Side-chain replacements in a minibinder directed at a LytTR-type domain

The target is a bacterial HTH LytTR-type domain-containing protein, possibly represented here by a single domain. All structures and binding outcomes below come from computation, and none from measurement.

Target sequence: MKVGINIDRSVEEVEVLITAQEQSRTVNALYEHIVEFDKKSLETLTAYRDDIAKIVNVTDVFRIYMGNQKVYIQTHQGEYAIRYRLYELEAALDKKQFLRISNSEIINVKKIRDIDLSLIGRICIRFEDNTQTYVSRRYIPKIKKSLGI

The starting binder is a helical protein of 93 residues: SEEKLEKGMELILKLAREFVKALKKKGEKPTFKAVFYAFKNDAAEEYGIGVEELEAIAEKIEKDEEGLKKADELLEKEKIKEFLEELIKVVKQ

The two are predicted to dock like this:
Amino acid sequence: MKVGINIDRSVEEVEVLITAQEQSRTVNALYEHIVEFDKKSLETLTAYRDDIAKIVNVTDVFRIYMGNQKVYIQTHQGEYAIRYRLYELEAALDKKQFLRISNSEIINVKKIRDIDLSLIGRICIRFEDNTQTYVSRRYIPKIKKSLGI
Amino acid sequence: SEEKLEKGMELILKLAREFVKALKKKGEKPTFKAVFYAFKNDAAEEYGIGVEELEAIAEKIEKDEEGLKKADELLEKEKIKEFLEELIKVVKQ
Repeated sequence: MKVGINIDRSVEEVEVLITAQEQSRTVNALYEHIVEFDKKSLETLTAYRDDIAKIVNVTDVFRIYMGNQKVYIQTHQGEYAIRYRLYELEAALDKKQFLRISNSEIINVKKIRDIDLSLIGRICIRFEDNTQTYVSRRYIPKIKKSLGI
Repeated sequence: SEEKLEKGMELILKLAREFVKALKKKGEKPTFKAVFYAFKNDAAEEYGIGVEELEAIAEKIEKDEEGLKKADELLEKEKIKEFLEELIKVVKQ
């Protein structure tokens, strides 16, 4: 397989063209990888508090968690309810920035202040707003790999 | 179920013994809230309990100001068995 880069300042967006003799299994797999790479991550959430709906940028979210049969987000402005399931958000959010740390919680790595590893077998995530949470034991191996710890 | 909730709370306390010792060594005050929120997800995942069921029990305990004060004192004194006994009473209510 030959791969090259052509810079053309007249194009409006990145273009990918696969040239091959036939549409083989390998060509289809490459196409699907490129399509998945180009998939746009969710950028905003509609959030609810006191019967008011608000558009929240995902970059402002510290953590997303289950409570009282609802899903909540935590921001500098407090807690809001949202109408998403955690598994939907795990799939839709940028996986480089949002990590699932338990069956009930997703965190924003950009909002981590530090990680306390002083207890053997425990990972405590501390956020910029001085709140904290713990990675559940089932998720520790995945989180260690994701965070390089 | 009530039985799963009791087992979940028992697991939290089993895991908490070393955690309470570590907090005290670091100069931090061990509290019911600190222990519960450190281990609630482990308990939920181990016994297939919704975390919201465990949180409802914790809220009940936290709203009882005298009970919470006693629970925190028992943790500070590392009286984990007595602490568990108080929590199980709440689960059975």

The site on the target combines strand residues, including S102 and Y134, with loops bearing L119, R122 and S136 and a helix bearing R137 and R138. The binder's second helix lies across this surface, flanked by its first and third helices. Each mutant is made from and compared with the parent, meaning the best design up to that point.

(1) A38E alters a second-helix alanine that rests against target Y134 and hydrogen-bonds through its backbone to target R122. On evaluation, this mutant is predicted to bind far more weakly than the parent. No reliable binding geometry emerges, possibly because glutamate is too long for so close an approach.

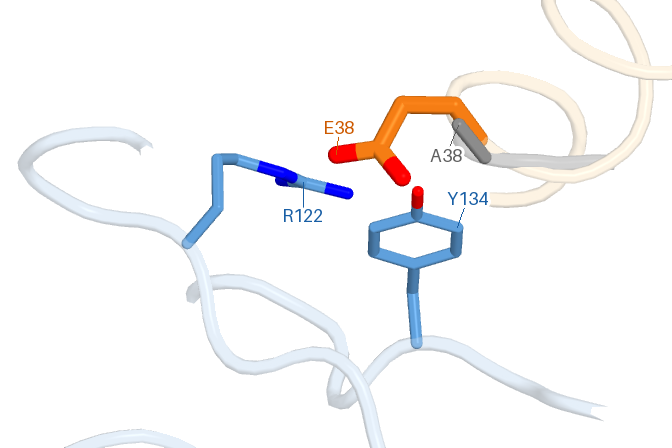
A38E overlaid on the parent's pose near target R122 and Y134, with the old side chain gray, the new one orange and target residues blue. Each close-up shows one of several predicted models, with close polar atoms joined by dashes; the text goes by what most predictions agree on, which may be fewer bonds.

(2) F19V+A38V+D42L changes the same alanine along with first-helix F19, which touches target L119 and Y134, and second-helix D42, which forms a salt bridge with target R122 and a hydrogen bond to the R137 backbone. With these replacements present, the binder's hold is expected to loosen greatly. The mutant cannot be placed with confidence. Lost charge pairing and altered packing may both contribute, but their effects cannot be separated.

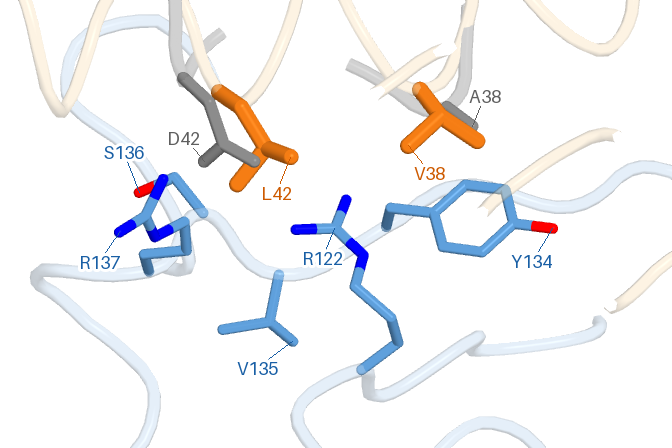
D42L and A38V overlaid on the parent's pose near target R122, Y134 and R137.

(3) F19Q acts only on the phenylalanine lying against target L119 and Y134. The replacement makes the binder a worse predicted partner for the target. Its pose is uncertain, but a polar amide is probably a poor substitute for a ring that covers nonpolar surface.

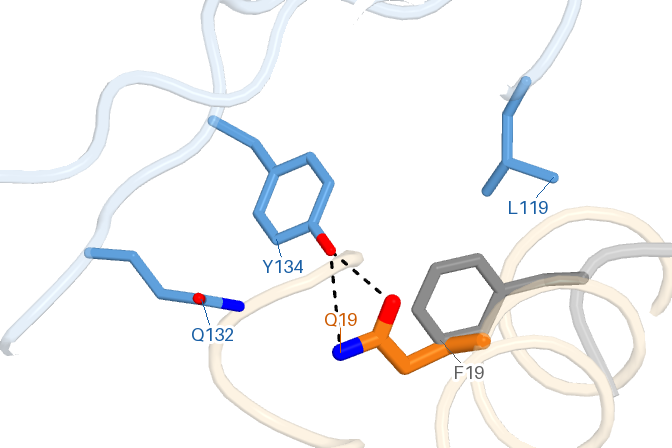
F19Q with target L119, Q132 and Y134.

(4) A38Q puts a long, neutral side chain in place of the alanine beside target R122 and Y134. The computed consequence for complex formation is a loss. Again no dependable pose results. Since both glutamine and glutamate are disfavored, size or polarity is a likelier cause than charge alone.

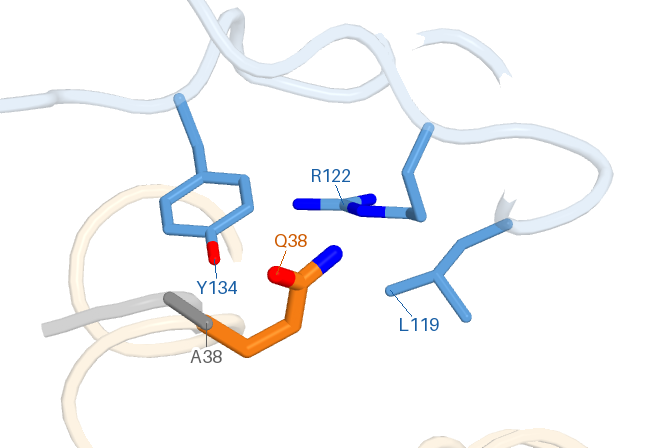
A38Q with target L119, R122 and Y134.

(5) E45D shortens a second-helix acid that hydrogen-bonds to target S136 and the N103 backbone and also contacts R138. Bearing this replacement, the binder is predicted to bind more strongly, and it becomes the parent. D45 keeps the bonds to S136 and N103 and also touches target S102. Binder N41 gains hydrogen bonds to target E105 and the Y134 backbone, while binder E46 pairs with target R138. The shorter acid may let the helix seat more favorably.

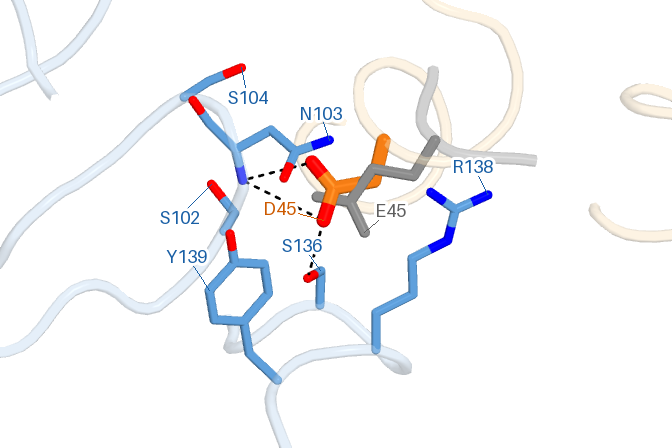
E45D with target S102, N103, S136 and R138.

(6) A22W+F39Y+E46L replaces first-helix A22, which touches target L119, and second-helix F39 and E46, which respectively lean on target R122 and pair with target R138. When this mutant is modelled, the complex is destabilized. W22 reaches target S118, L119 and Y134, and Y39 stays against R122, but L46 has no lasting contact and binder K26 loses its salt bridge to target D116. The lost ion pairs may outweigh the added packing, although no single replacement can be blamed.

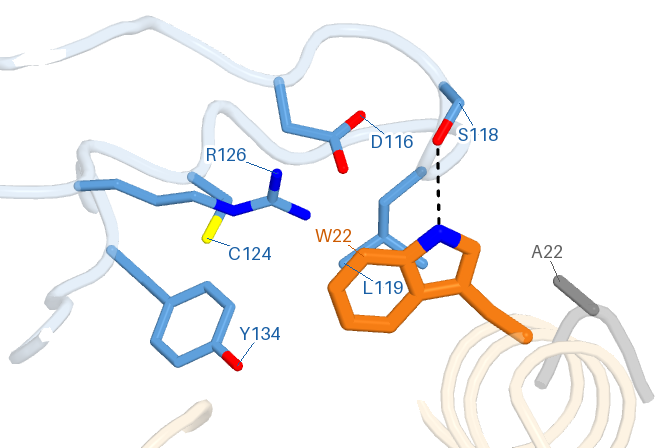
A22W with target D116, S118, L119 and Y134.

(7) D42N neutralizes the aspartate that pairs with target R122, touches S136 and bonds to the R137 backbone. This mutant is computed to bind more weakly than the parent. N42 retains only the backbone bond. Because the two side chains are similar in shape, the negative charge appears to matter in itself.

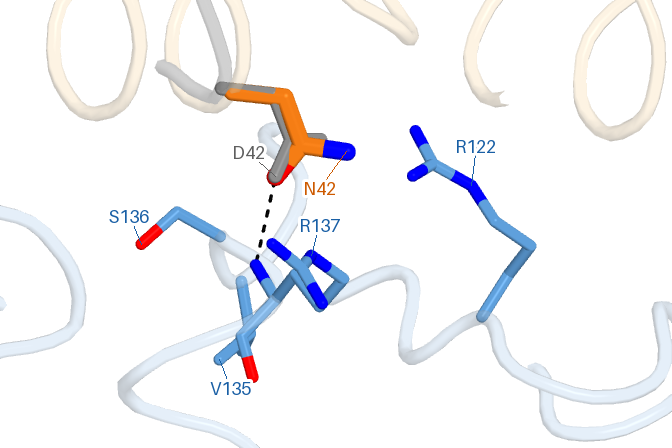
D42N with target R122, S136 and R137.

(8) A38V+N41R enlarges the alanine next to target R122 and Y134 and the second-helix asparagine that contacts target S102, E105 and the Y134 backbone. Provided both are present, the binder's grip is expected to slacken. V38 packs against the same partners but lacks the backbone bond to R122. R41 forms a salt bridge with target E105 and bonds to T133 and Y134, yet approaches the positively charged target R63, and the bridge from binder E46 to target R138 disappears. Crowding, repulsion or both could be responsible.

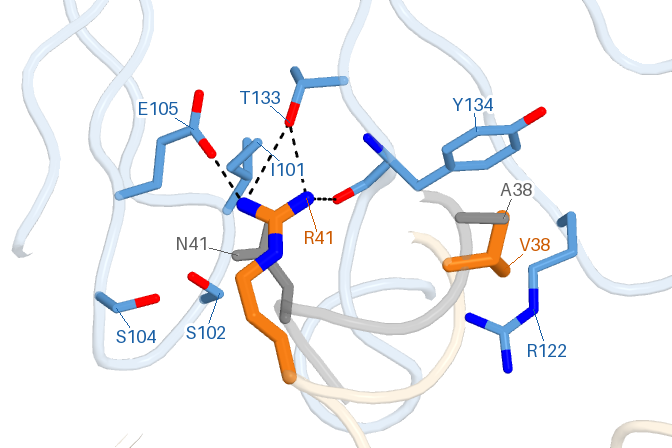
N41R and A38V with target E105, R122, T133 and Y134.

(9) E55D+A56K changes two third-helix residues that have no persistent contact with the target. The pair improves predicted binding and is carried forward. Neither new residue engages the target. Elsewhere, binder K26 comes to rest on target L119 and binder E46 loses its bridge to target R138. These contacts do not readily explain the gain.

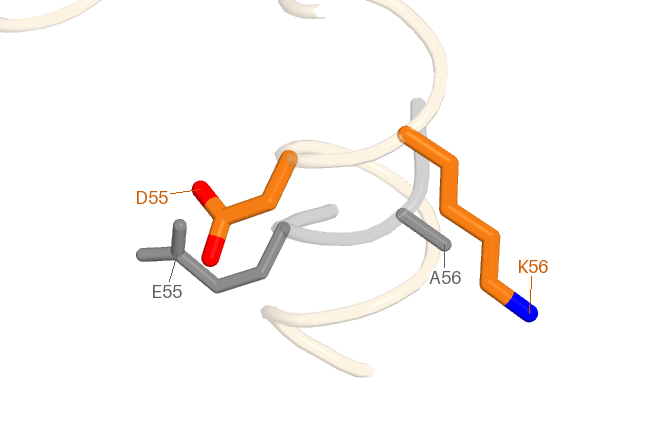
E55D and A56K, with no target residue near enough to draw.

(10) Y37I+K40R+V51L involves second-helix Y37, which only grazes target Y134, nearby K40, which has no steady partner, and third-helix V51, which touches target S104. The modelled effect on complex formation is a gain, making this mutant the parent. I37 packs against target Q132 and Y134, while L51 spreads over target Y65, S104 and E105 and forms a main-chain hydrogen bond with M66. Binder N41 adds bonds to target S102 and T133, and binder E52 to target Y72. Better nonpolar packing plausibly outweighs the proximity of R40 to the like charge of target R63, though the contributions are not isolated.

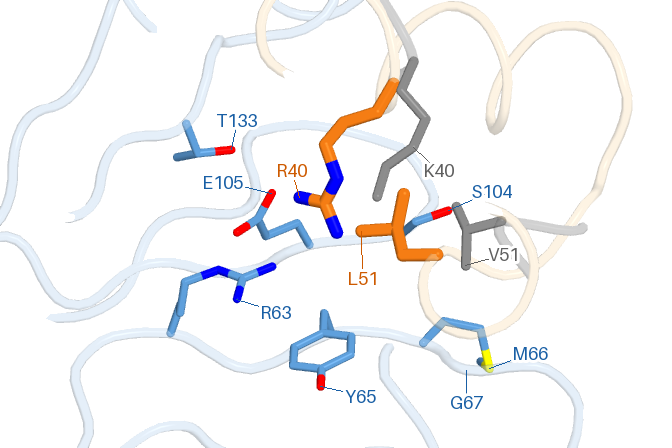
V51L and K40R with target R63, Y65, M66, S104 and E105.

(11) F19A removes the ring that covers target L119 and Y134. Carrying this replacement, the binder is predicted to bind less strongly. A19 scarcely reaches L119, and although binder L15 and E18 pick up contacts, binder K26 loses its bond to target S118 and binder F39 leaves target R122. As with F19Q, the result suggests a need for a large nonpolar group.

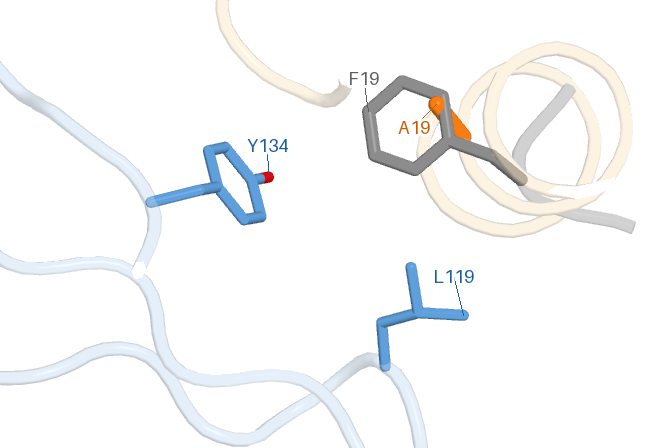
F19A with target L119 and Y134.

(12) D45H+L51D+E52M replaces the aspartate bonded to target N103 and S136, the leucine lying on target Y65, S104 and E105, and the third-helix glutamate contacting target G67 and Y72. When these are modelled together, the complex is severely destabilized. No trustworthy pose is obtained. Histidine may disrupt the polar network, and D51 would bring a negative charge near target E105, but the cause remains unresolved.

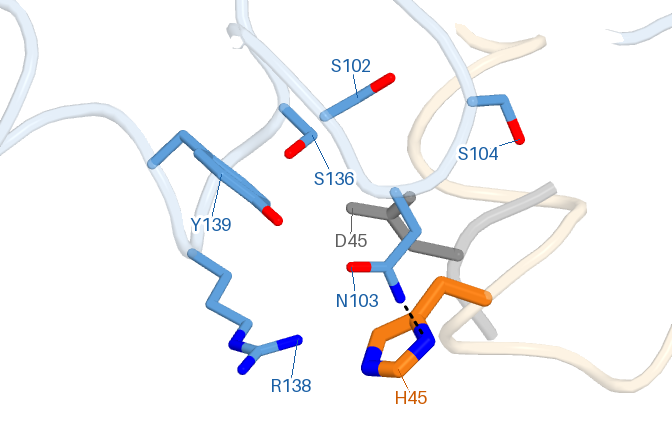
D45H with target S102, N103, S136 and R138.

(13) L13A trims a first-helix leucine that makes no sustained contact with the target. It makes the binder bind better in the prediction and is retained in the parent. A13 likewise stays off the target, while binder K26 regains contact with target L119 and binder N41 loses its bond to target T133. The contacts offer no clear explanation, though an adjustment in the binder's own packing is possible.

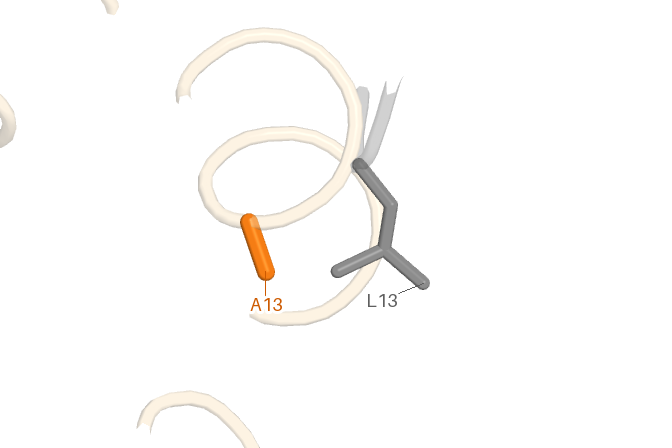
L13A, with the earlier binder overlaid on the new pose and no target residue near enough to draw.

(14) G50A adds a methyl group to a loop glycine that brushes target M66, G67 and N68. The computed consequence is essentially no difference, so the parent stands. A50 sits against G67 and N68, but binder L51 loses its main-chain bond to target M66, and the two effects may cancel.

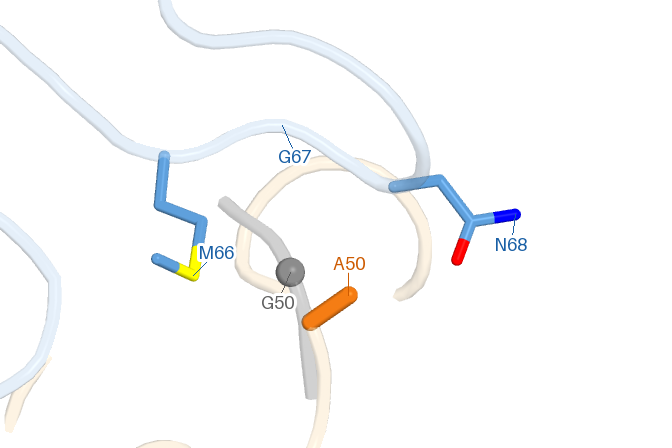
G50A with target M66, G67 and N68.

(15) F39W enlarges the aromatic side chain resting on target R122. Bearing tryptophan here, the binder is expected to bind much less strongly. W39 makes only glancing contact with R122, and binder L15 parts from target R137. The larger indole probably cannot take up the position of the phenyl ring.

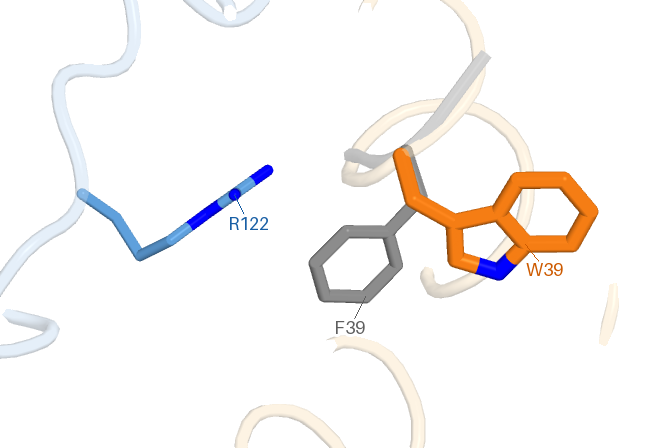
F39W with target R122.

(16) F19I+G50Y replaces the phenylalanine on target L119 and the glycine skirting target M66, G67 and N68. In the model, the complex is greatly destabilized. I19 still touches L119 and Y50 lies against G67 and N68, but binder L51 loses its bond to target M66, and binder K26 and D42 lose packing on target L119 and S136, respectively. Removing the ring, adding bulk to the loop or both may account for the loss.

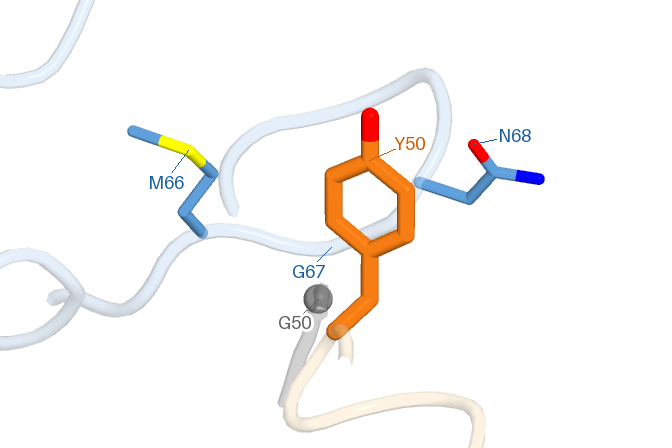
G50Y with target M66, G67 and N68.

The best design overall is mutant 13, which carries L13A+Y37I+K40R+E45D+V51L+E55D+A56K. It is predicted to bind far better than the starting binder, and its interface is modelled with confidence.

Final sequence: SEEKLEKGMELIAKLAREFVKALKKKGEKPTFKAVFIAFRNDAADEYGIGLEELDKIAEKIEKDEEGLKKADELLEKEKIKEFLEELIKVVKQ

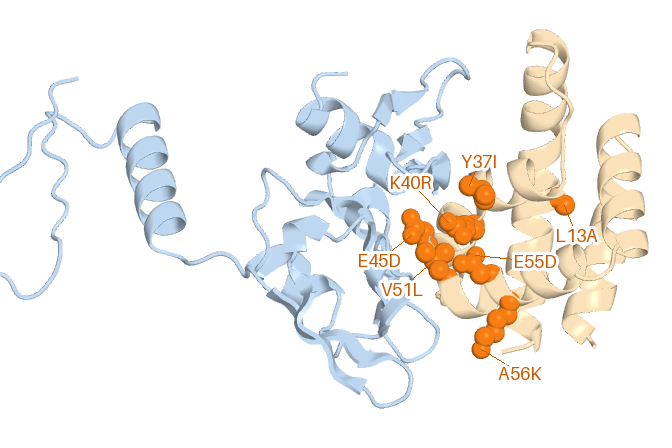
The final complex, with the target pale blue, the binder pale orange and side chains that differ from the start as orange spheres.

Against this target, the predictions favor a second helix that presents short polar side chains: asparagine at 41 for target S102, E105 and the Y134 backbone, aspartate at 42 for target R122 and R137, and aspartate in preference to glutamate at 45 for target N103 and S136. Around these they favor closely fitted nonpolar residues, with alanine at 38, phenylalanine at 19 against target L119 and phenylalanine at 39 against target R122. Isoleucine at 37 and leucine at 51 extend the packing to target Q132 and Y65, although they are supported only jointly with R40.

The same predictions argue against long polar side chains at binder position 38, small or polar ones at 19, tryptophan at 39 and loss of the charge at 42. Glycine suffices at 50, where neither mutant with a larger residue keeps the neighboring main-chain bond to target M66.